# Reshaping a minibinder against CyaY

The starting design was a helical minibinder of 69 residues, lying across a sheet of the iron-sulfur cluster assembly protein CyaY from unclassified Gammaproteobacteria.

Target sequence: MIGSKDLSTNSDERWYNSHVDTLLMLIEDRFDDLEEDIDVDGANGQLTLTFSDRSQMVISRQPVQQEIWVAAKSGGFHLKWHTDHWSCAVTGERFSALLNRILGEQAGLKFDVFNPEDGL

Starting binder: SAAGAGSAEERRRARYDLGNLILFIKVLKAAGKLSPEYRQSFLDMLRRFEKDPDPEVREKAREAIRELQ

Modelled complex:
């Protein structure tokens, strides 16, 4: 039941911060568990991944738009929340699918690191 | 008080948010993916930091705007 209690406009911001902080921790932990040589630096609501070819991916919170933004070699992508997952309207990709594609492009991975069950 | 601590934390968060935005733009620029639409959107976002109560944040925002234009 959305907005049924003493919640205000701040309840959307609180939900966004809590949810996105949790997702960023999950993503960082998943990269830390990989054996591949991917450098992950997580701080201040942003993850910076550096691949062996020195290309980068940045995953950044964007609370004003209530979005998650990704910058990668293939471009910039804006993720919006849709009911139960994050997706990019421009590409039609779920967040998990976008991340797996970028990892294939920039790290040469031939397997999915993330899946829909991760809440991405 | 909590209000005072929140204000200090809010100032620290603004510094980090600006630095994060600058890095995001840099990665897109290095990839050759900084479209005119992105450029304008990023300028609008950076201009919000020009009104930050912290003079260091304001100056860093101005520098980023000059580099992006």
């Amino acid at each position: 039941m959305i907005g049924s209690k003493d919640l205000s406009t701040n309840s959307d911001e609180r939900w966004y911060n809590s949810h996105v902080d949790t997702l960023l921790m999950l993503i960082e932990d998943r990269f830390d568990d990989l054996e591949e040589d991917i450098d992950v630096d997580g701080a201040n609501g942003q993850l910076t991944l550096t691949f062996s070819d020195r290309s980068q991916m940045v995953i950044s919170r964007q609370p004003v738009q209530q979005e998650i933004w990704v910058a990668a070699k293939s471009g910039g992508f804006h993720l919006k929340w849709h009911t139960d997952h994050w997706s990019c309207a421009v590409t039609g990709e779920r967040f998990s699918a976008l991340l797996n594609r970028i990892l294939g492009e920039q790290a040469g991975l031939k397997f999915d690191v993330f899946n829909p069950e991760d809440g991405l | 008080s909590a209000a005072g601590a929140g204000s200090a934390e809010e100032r620290r968060r603004a510094r980090y948010d600006l630095g994060n935005l600058i890095l995001f733009i840099k990665v897109l620029k290095a990839a050759g993916k900084l479209s005119p639409e992105y450029r304008q959107s990023f300028l609008d976002m950076l201009r919000r930091f020009e009104k930050d109560p912290d003079p260091e944040v304001r100056e860093k925002a101005r520098e980023a705007i000059r580099e992006l234009q």

All structures and binding effects here were computed, and none has been tested experimentally.

The binder's first helix did most of the touching. Its Y16 and N20 met target N44 and Q46, while L23, F24, V27 and L28 covered a patch around target V58, W69 and A71. Binder A31 and K33 rested on the target's K73–G75 loop. From the second helix, Y38 reached target G76 and H78, and F42 and M45 leaned on target W69.

## N20F + F24L + S41G

N20F + F24L + S41G left a far weaker predicted binder, with no reliable placement. Binder N20 had hydrogen-bonded to target Q46 and the N44 backbone, which phenylalanine's side chain cannot do. Leucine also offered less surface than F24 had spread between target V58 and W69. Either loss could have mattered.

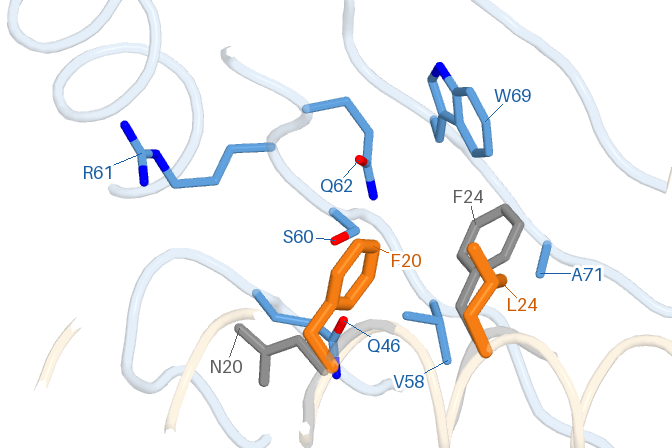
F24L and N20F on the earlier pose near target Q46, V58 and W69, with old side chains gray, new ones orange and target residues blue. Here and below, any dashes link polar atoms that lie close in one sampled model; the discussion ignores those that don't recur across predictions.

## A31I + K33R + F42M

The A31I + K33R + F42M mutant was predicted to perform far worse than the start, and its position was uncertain. Larger side chains at binder 31 and 33 may have crowded the target's K73–G75 loop, while F42M removed a ring from beside target W69.

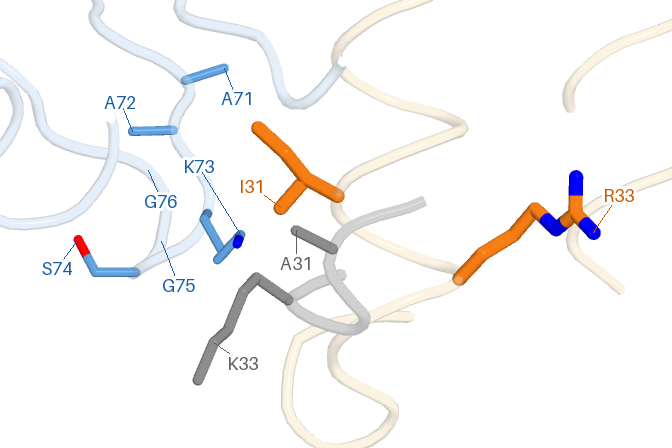
A31I and K33R on the earlier pose, beside target K73, S74 and G75.

## K26R + Y38E + S41E + E50Q

Our model estimated that K26R + Y38E + S41E + E50Q boosted binding, making this the current lead. Binder Y38 had packed on target G76 and H78 and hydrogen-bonded to the G76 backbone; glutamate only grazed G76. Binder E41 brushed target W69 and H78, and the other changes made no lasting contact. The tyrosine looked dispensable, but the contacts did not explain the gain.

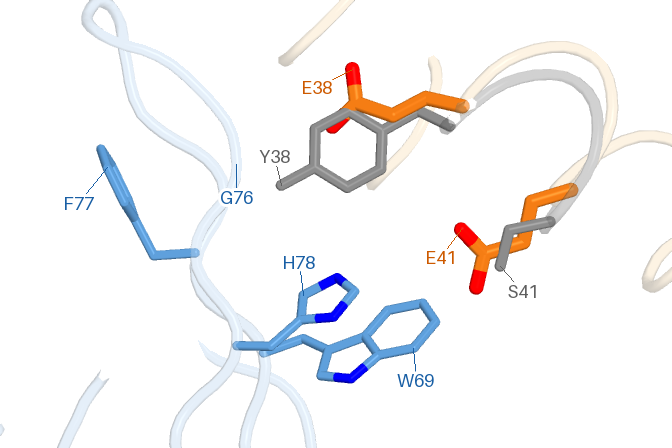
Y38E and S41E near target W69, G76 and H78.

## L23K + Q40R + D52S

L23K + Q40R + D52S enhanced predicted affinity and became the current lead. Binder K23 gave up leucine's contact with target T48 but kept V58. Lysine's hydrocarbon stem and charged tip may suit this border between greasy and polar surface, though the two changes outside the interface could also have contributed.

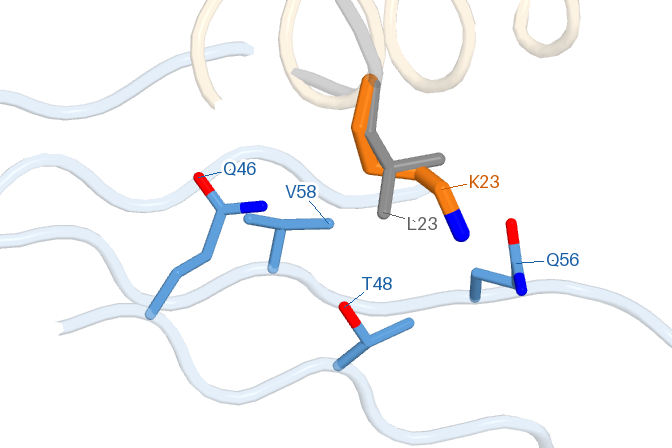
L23K among target Q46, T48, Q56 and V58.

## N20A + A31P + K33R

N20A + A31P + K33R made the binder much weaker in the model. Binder position 20 lost its hydrogen bond to target N44, although new ones joined its backbone to target Q46 and R33 to the target K73 backbone. Proline still touched target K73 but may have strained the helix end.

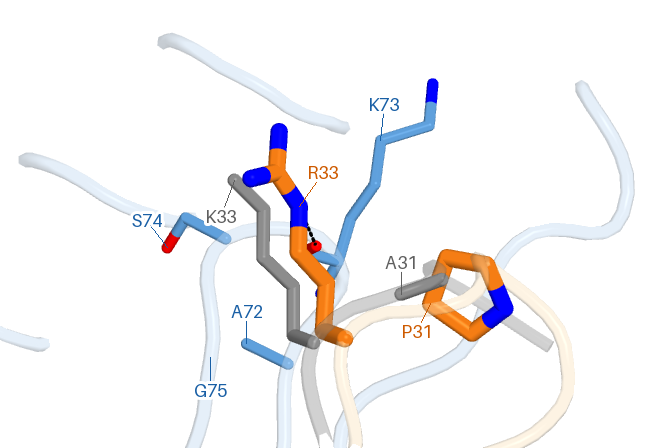
K33R and A31P along target A72 to G75.

## S1Y + A3K + K33L

The S1Y + A3K + K33L form fell far below the current lead in predicted binding. Binder L33 packed on target S74 and G75 as lysine had, and the new N-terminal residues made no stable contact. The contacts left the drop unexplained.

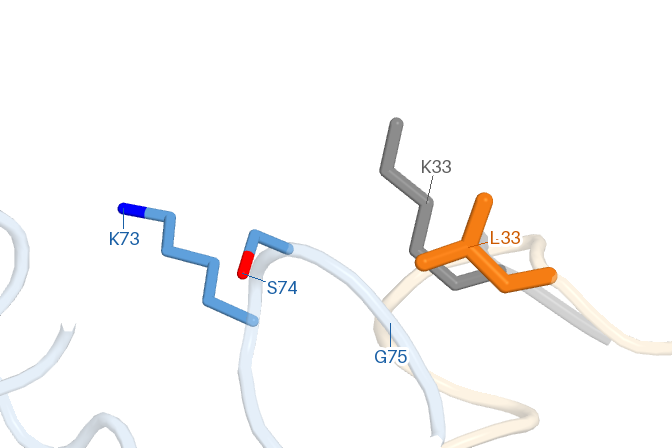
K33L beside target K73, S74 and G75.

## S1Q + F24L + A31N

We estimated that S1Q + F24L + A31N diminished binding. Binder L24 kept target V58 and W69 but exchanged V70 and A71 for S60, and binder V27 lost target Q56. A new hydrogen bond from binder N31 to the target A72 backbone apparently did not compensate.

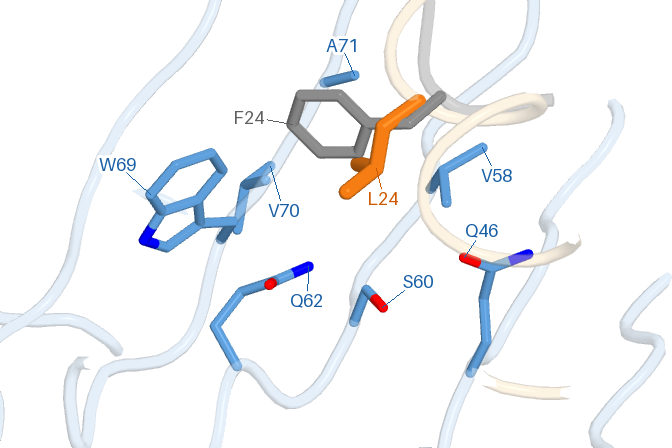
F24L among target V58, S60, W69, V70 and A71.

## S1K + A2Y + L28I + E41A

S1K + A2Y + L28I + E41A reduced predicted affinity. Binder I28 held target A71 and G76 but lost G75, and binder V27 shifted from target V58 toward A72. Branching nearer the backbone may have fitted this flat patch less well.

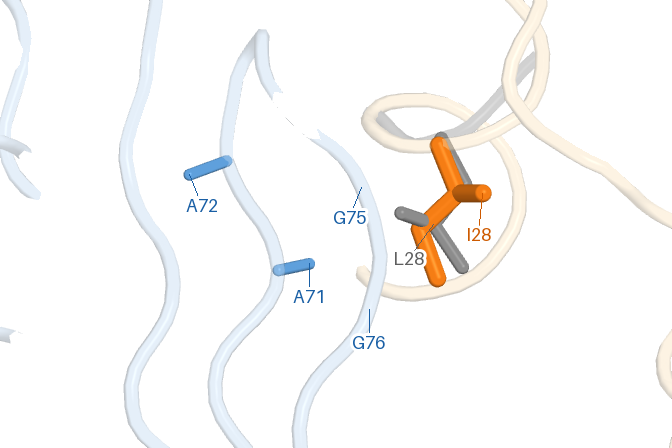
L28I near target A71, G75 and G76.

## A2G + Y16K + F24I + L28F

A2G + Y16K + F24I + L28F gave a far weaker modelled binder that could not be placed with confidence. Binder Y16 no longer offered a ring to target N44. Shrinking position 24 while enlarging 28 plausibly spoiled the fit around target A71.

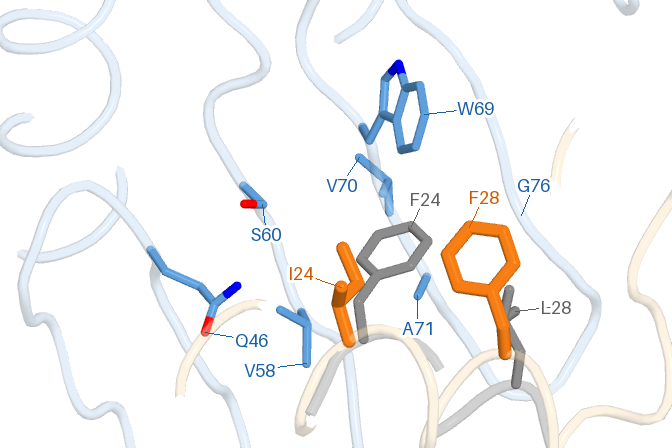
F24I and L28F near target V58, W69, A71 and G76.

## K23P + F24Y + E41I + M45W

The K23P + F24Y + E41I + M45W mutant was computed to perform far worse than the current lead. Binder Y24 lost target V58 and V70, and W45 left target W69, only skimming Q62. A mid-helix proline probably disturbed the main binding helix too, despite a new hydrogen bond from binder Y16 to target R61.

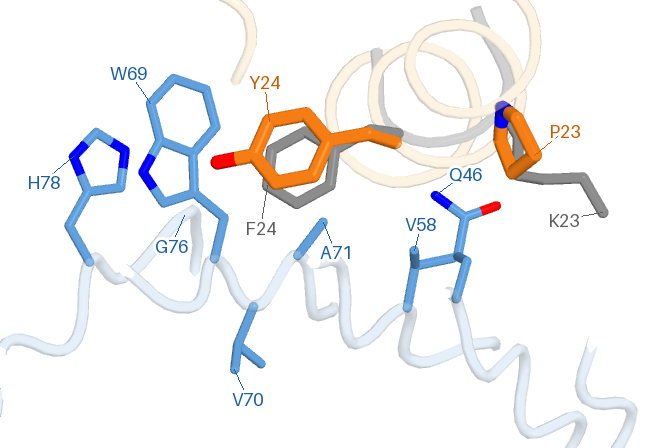
F24Y and K23P near target Q46, V58, W69 and A71.

## F24H + L28V + E41R

The model suggested that F24H + L28V + E41R diminished binding. Binder H24 and V27 both lost target V58, and the shorter V28 no longer reached target G75 or G76. Hydrogen bonds appeared to target Q46 and T48, but seemed a poor trade for nonpolar packing.

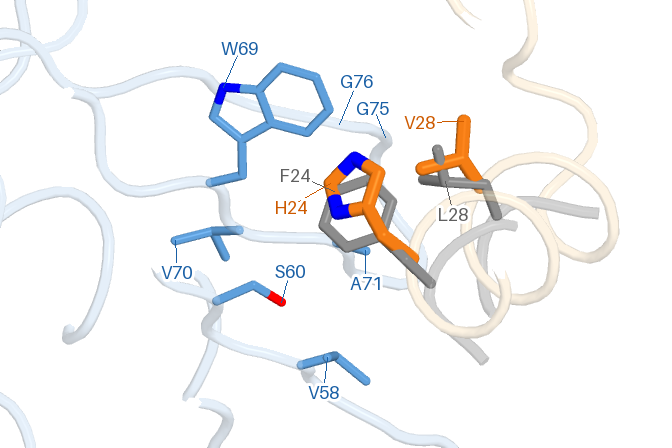
F24H and L28V near target V58, W69, A71 and G75.

## N20E + F24L + E38T + E41S

N20E + F24L + E38T + E41S sharply reduced predicted affinity, leaving no trustworthy pose. Glutamate cannot donate a hydrogen bond as binder N20 probably did to the target N44 backbone, and position 24 again lacked its ring.

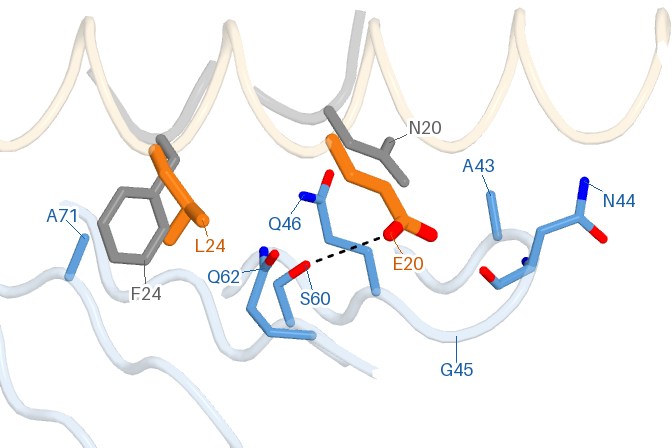
F24L and N20E near target N44, Q46, S60 and A71.

## S1Q + A2K + V27T

S1Q + A2K + V27T left predicted binding about as good, and the current lead stayed. Binder T27 lost target Q56 but kept V58 and A71. Threonine closely matches valine's shape, which may explain why its hydroxyl was tolerated.

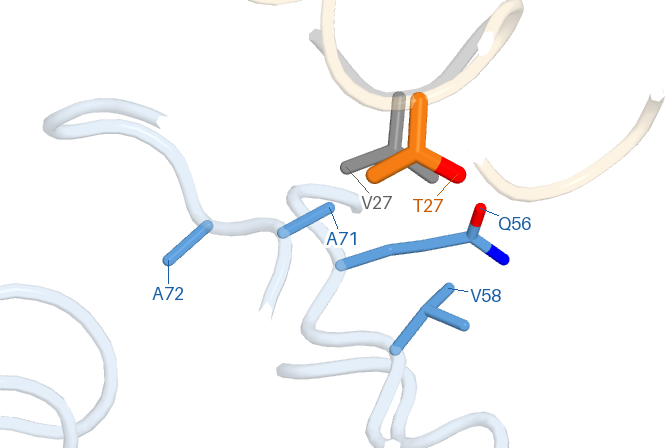
V27T near target Q56, V58 and A71.

## N20M + V27M + K33R

The N20M + V27M + K33R form did far worse than the current lead in the model, with no dependable placement. Methionine removed the amide that binder N20 had offered target N44, and may have been too long at position 27, over target V58 and A71.

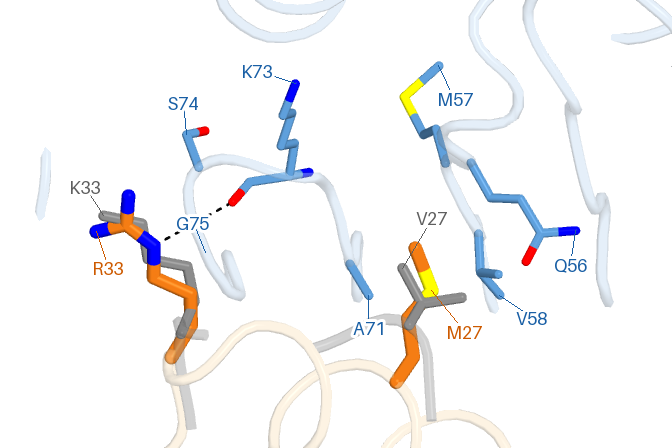
V27M and K33R near target V58, A71, S74 and G75.

## Y16Q + V27I + L28R + K60L

We estimated that Y16Q + V27I + L28R + K60L greatly diminished binding. Binder Q16 scarcely met target N44, I27 lost target A71, and R28 lost target G76. Binder K23 and K33 also came off the target, although binder R13 gained a salt bridge to target E13. Arginine was probably a poor match for the uncharged patch beneath it.

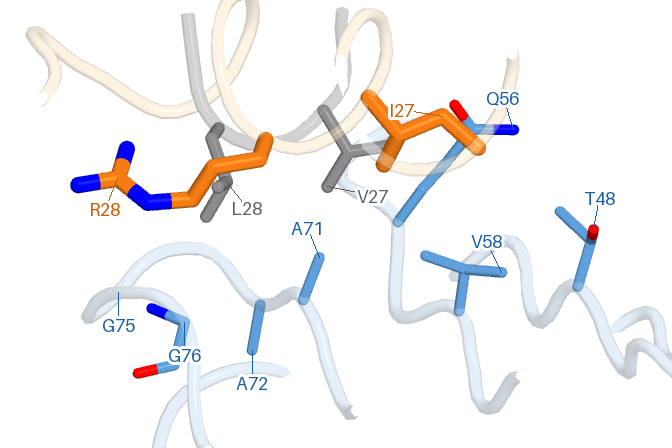
L28R and V27I near target V58, A71, G75 and G76.

## A8P + D17E + G19S

A8P + D17E + G19S enhanced predicted affinity and became the current lead. None of these positions made sustained target contact before or after, though binder K23 now hydrogen-bonded to target Q56. The benefit may have been indirect, since glutamate and serine favor helices more than aspartate and glycine do.

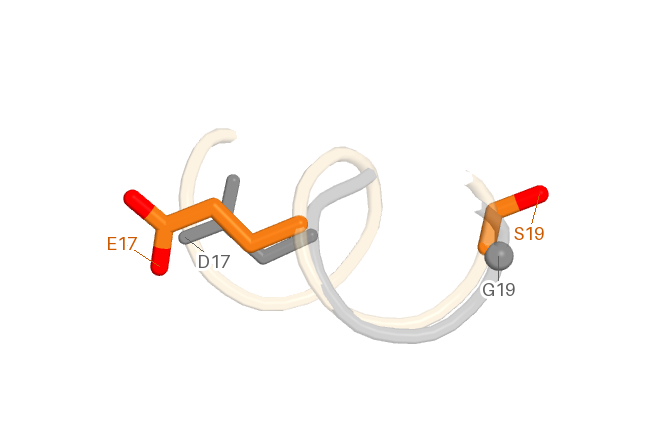
D17E and G19S, with no target residue close enough to draw.

## Y16M + K23Q + A31N + F42A

Y16M + K23Q + A31N + F42A left a much weaker predicted binder. Binder Q23 moved to target Q46, giving up V58 and the Q56 hydrogen bond, and binder F24 also lost V58. Binder M16 still touched target N44, and N31 bonded to the target A72 backbone, so uncovering V58 was one plausible cause.

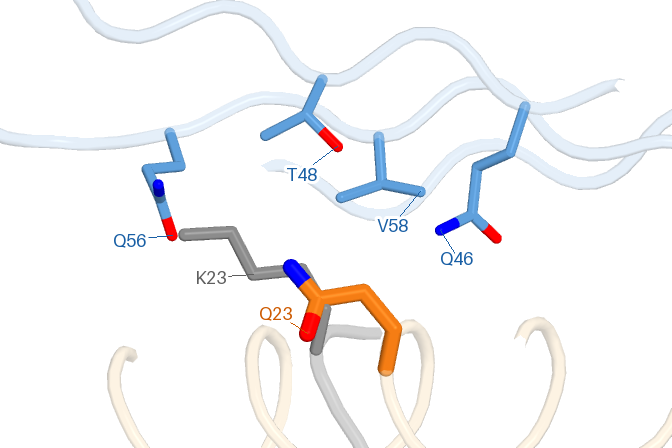
K23Q among target Q46, T48, Q56 and V58.

## A3L + E9A + A30E

The A3L + E9A + A30E mutant was predicted to perform on a par with the current lead and was not kept. None of these positions engaged the target steadily. Binder K23 traded its Q56 hydrogen bond for packing on target T48, suggesting that bond was optional.

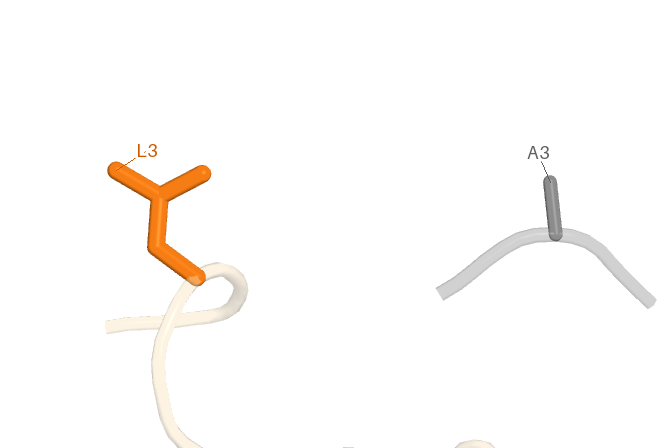
A3L, with the old binder laid onto the new pose and no target residue close enough to draw.

## What the predictions favored

The best design combined K26R + Y38E + S41E + E50Q, L23K + Q40R + D52S and A8P + D17E + G19S. It was predicted to bind far better than the start, with a confidently modelled interface.

Final binder: SAAGAGSPEERRRARYELSNLIKFIRVLKAAGKLSPEERREFLDMLRRFQKSPDPEVREKAREAIRELQ

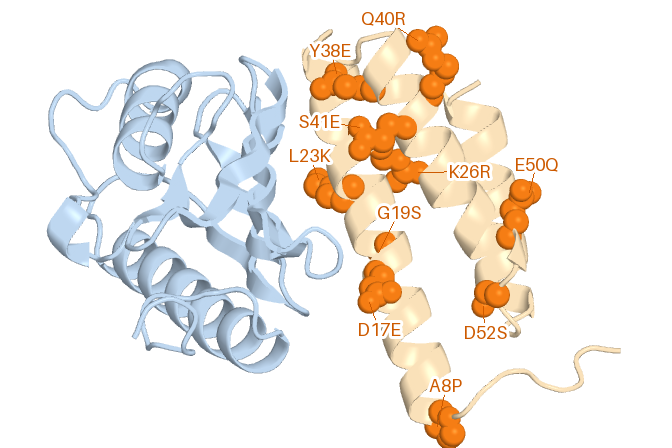
The final complex, with the target pale blue, the binder pale orange and side chains that differ from the start as orange spheres.

Changes always came in groups, so preferences at single positions remained inferences. The predictions favored a nonpolar center on the binder: F24 over target V58, W69, V70 and A71, L28 over target A71, G75 and G76, and a compact valine or threonine at 27. Around it, they favored binder Y16 against target N44, the N20 amide at that residue's backbone, and K23 beside target V58. Small A31 and long K33 suited the target's K73–G75 loop, and binder M45 stayed on target W69.

Every mutant replacing binder Y16, N20, F24, L28, A31 or K33 fared worse, and new hydrogen bonds did not rescue lost packing. The predictions argued against those replacements and against proline in the contacting stretch of the first helix. They favored keeping that face intact while varying its edges and the positions outside the interface.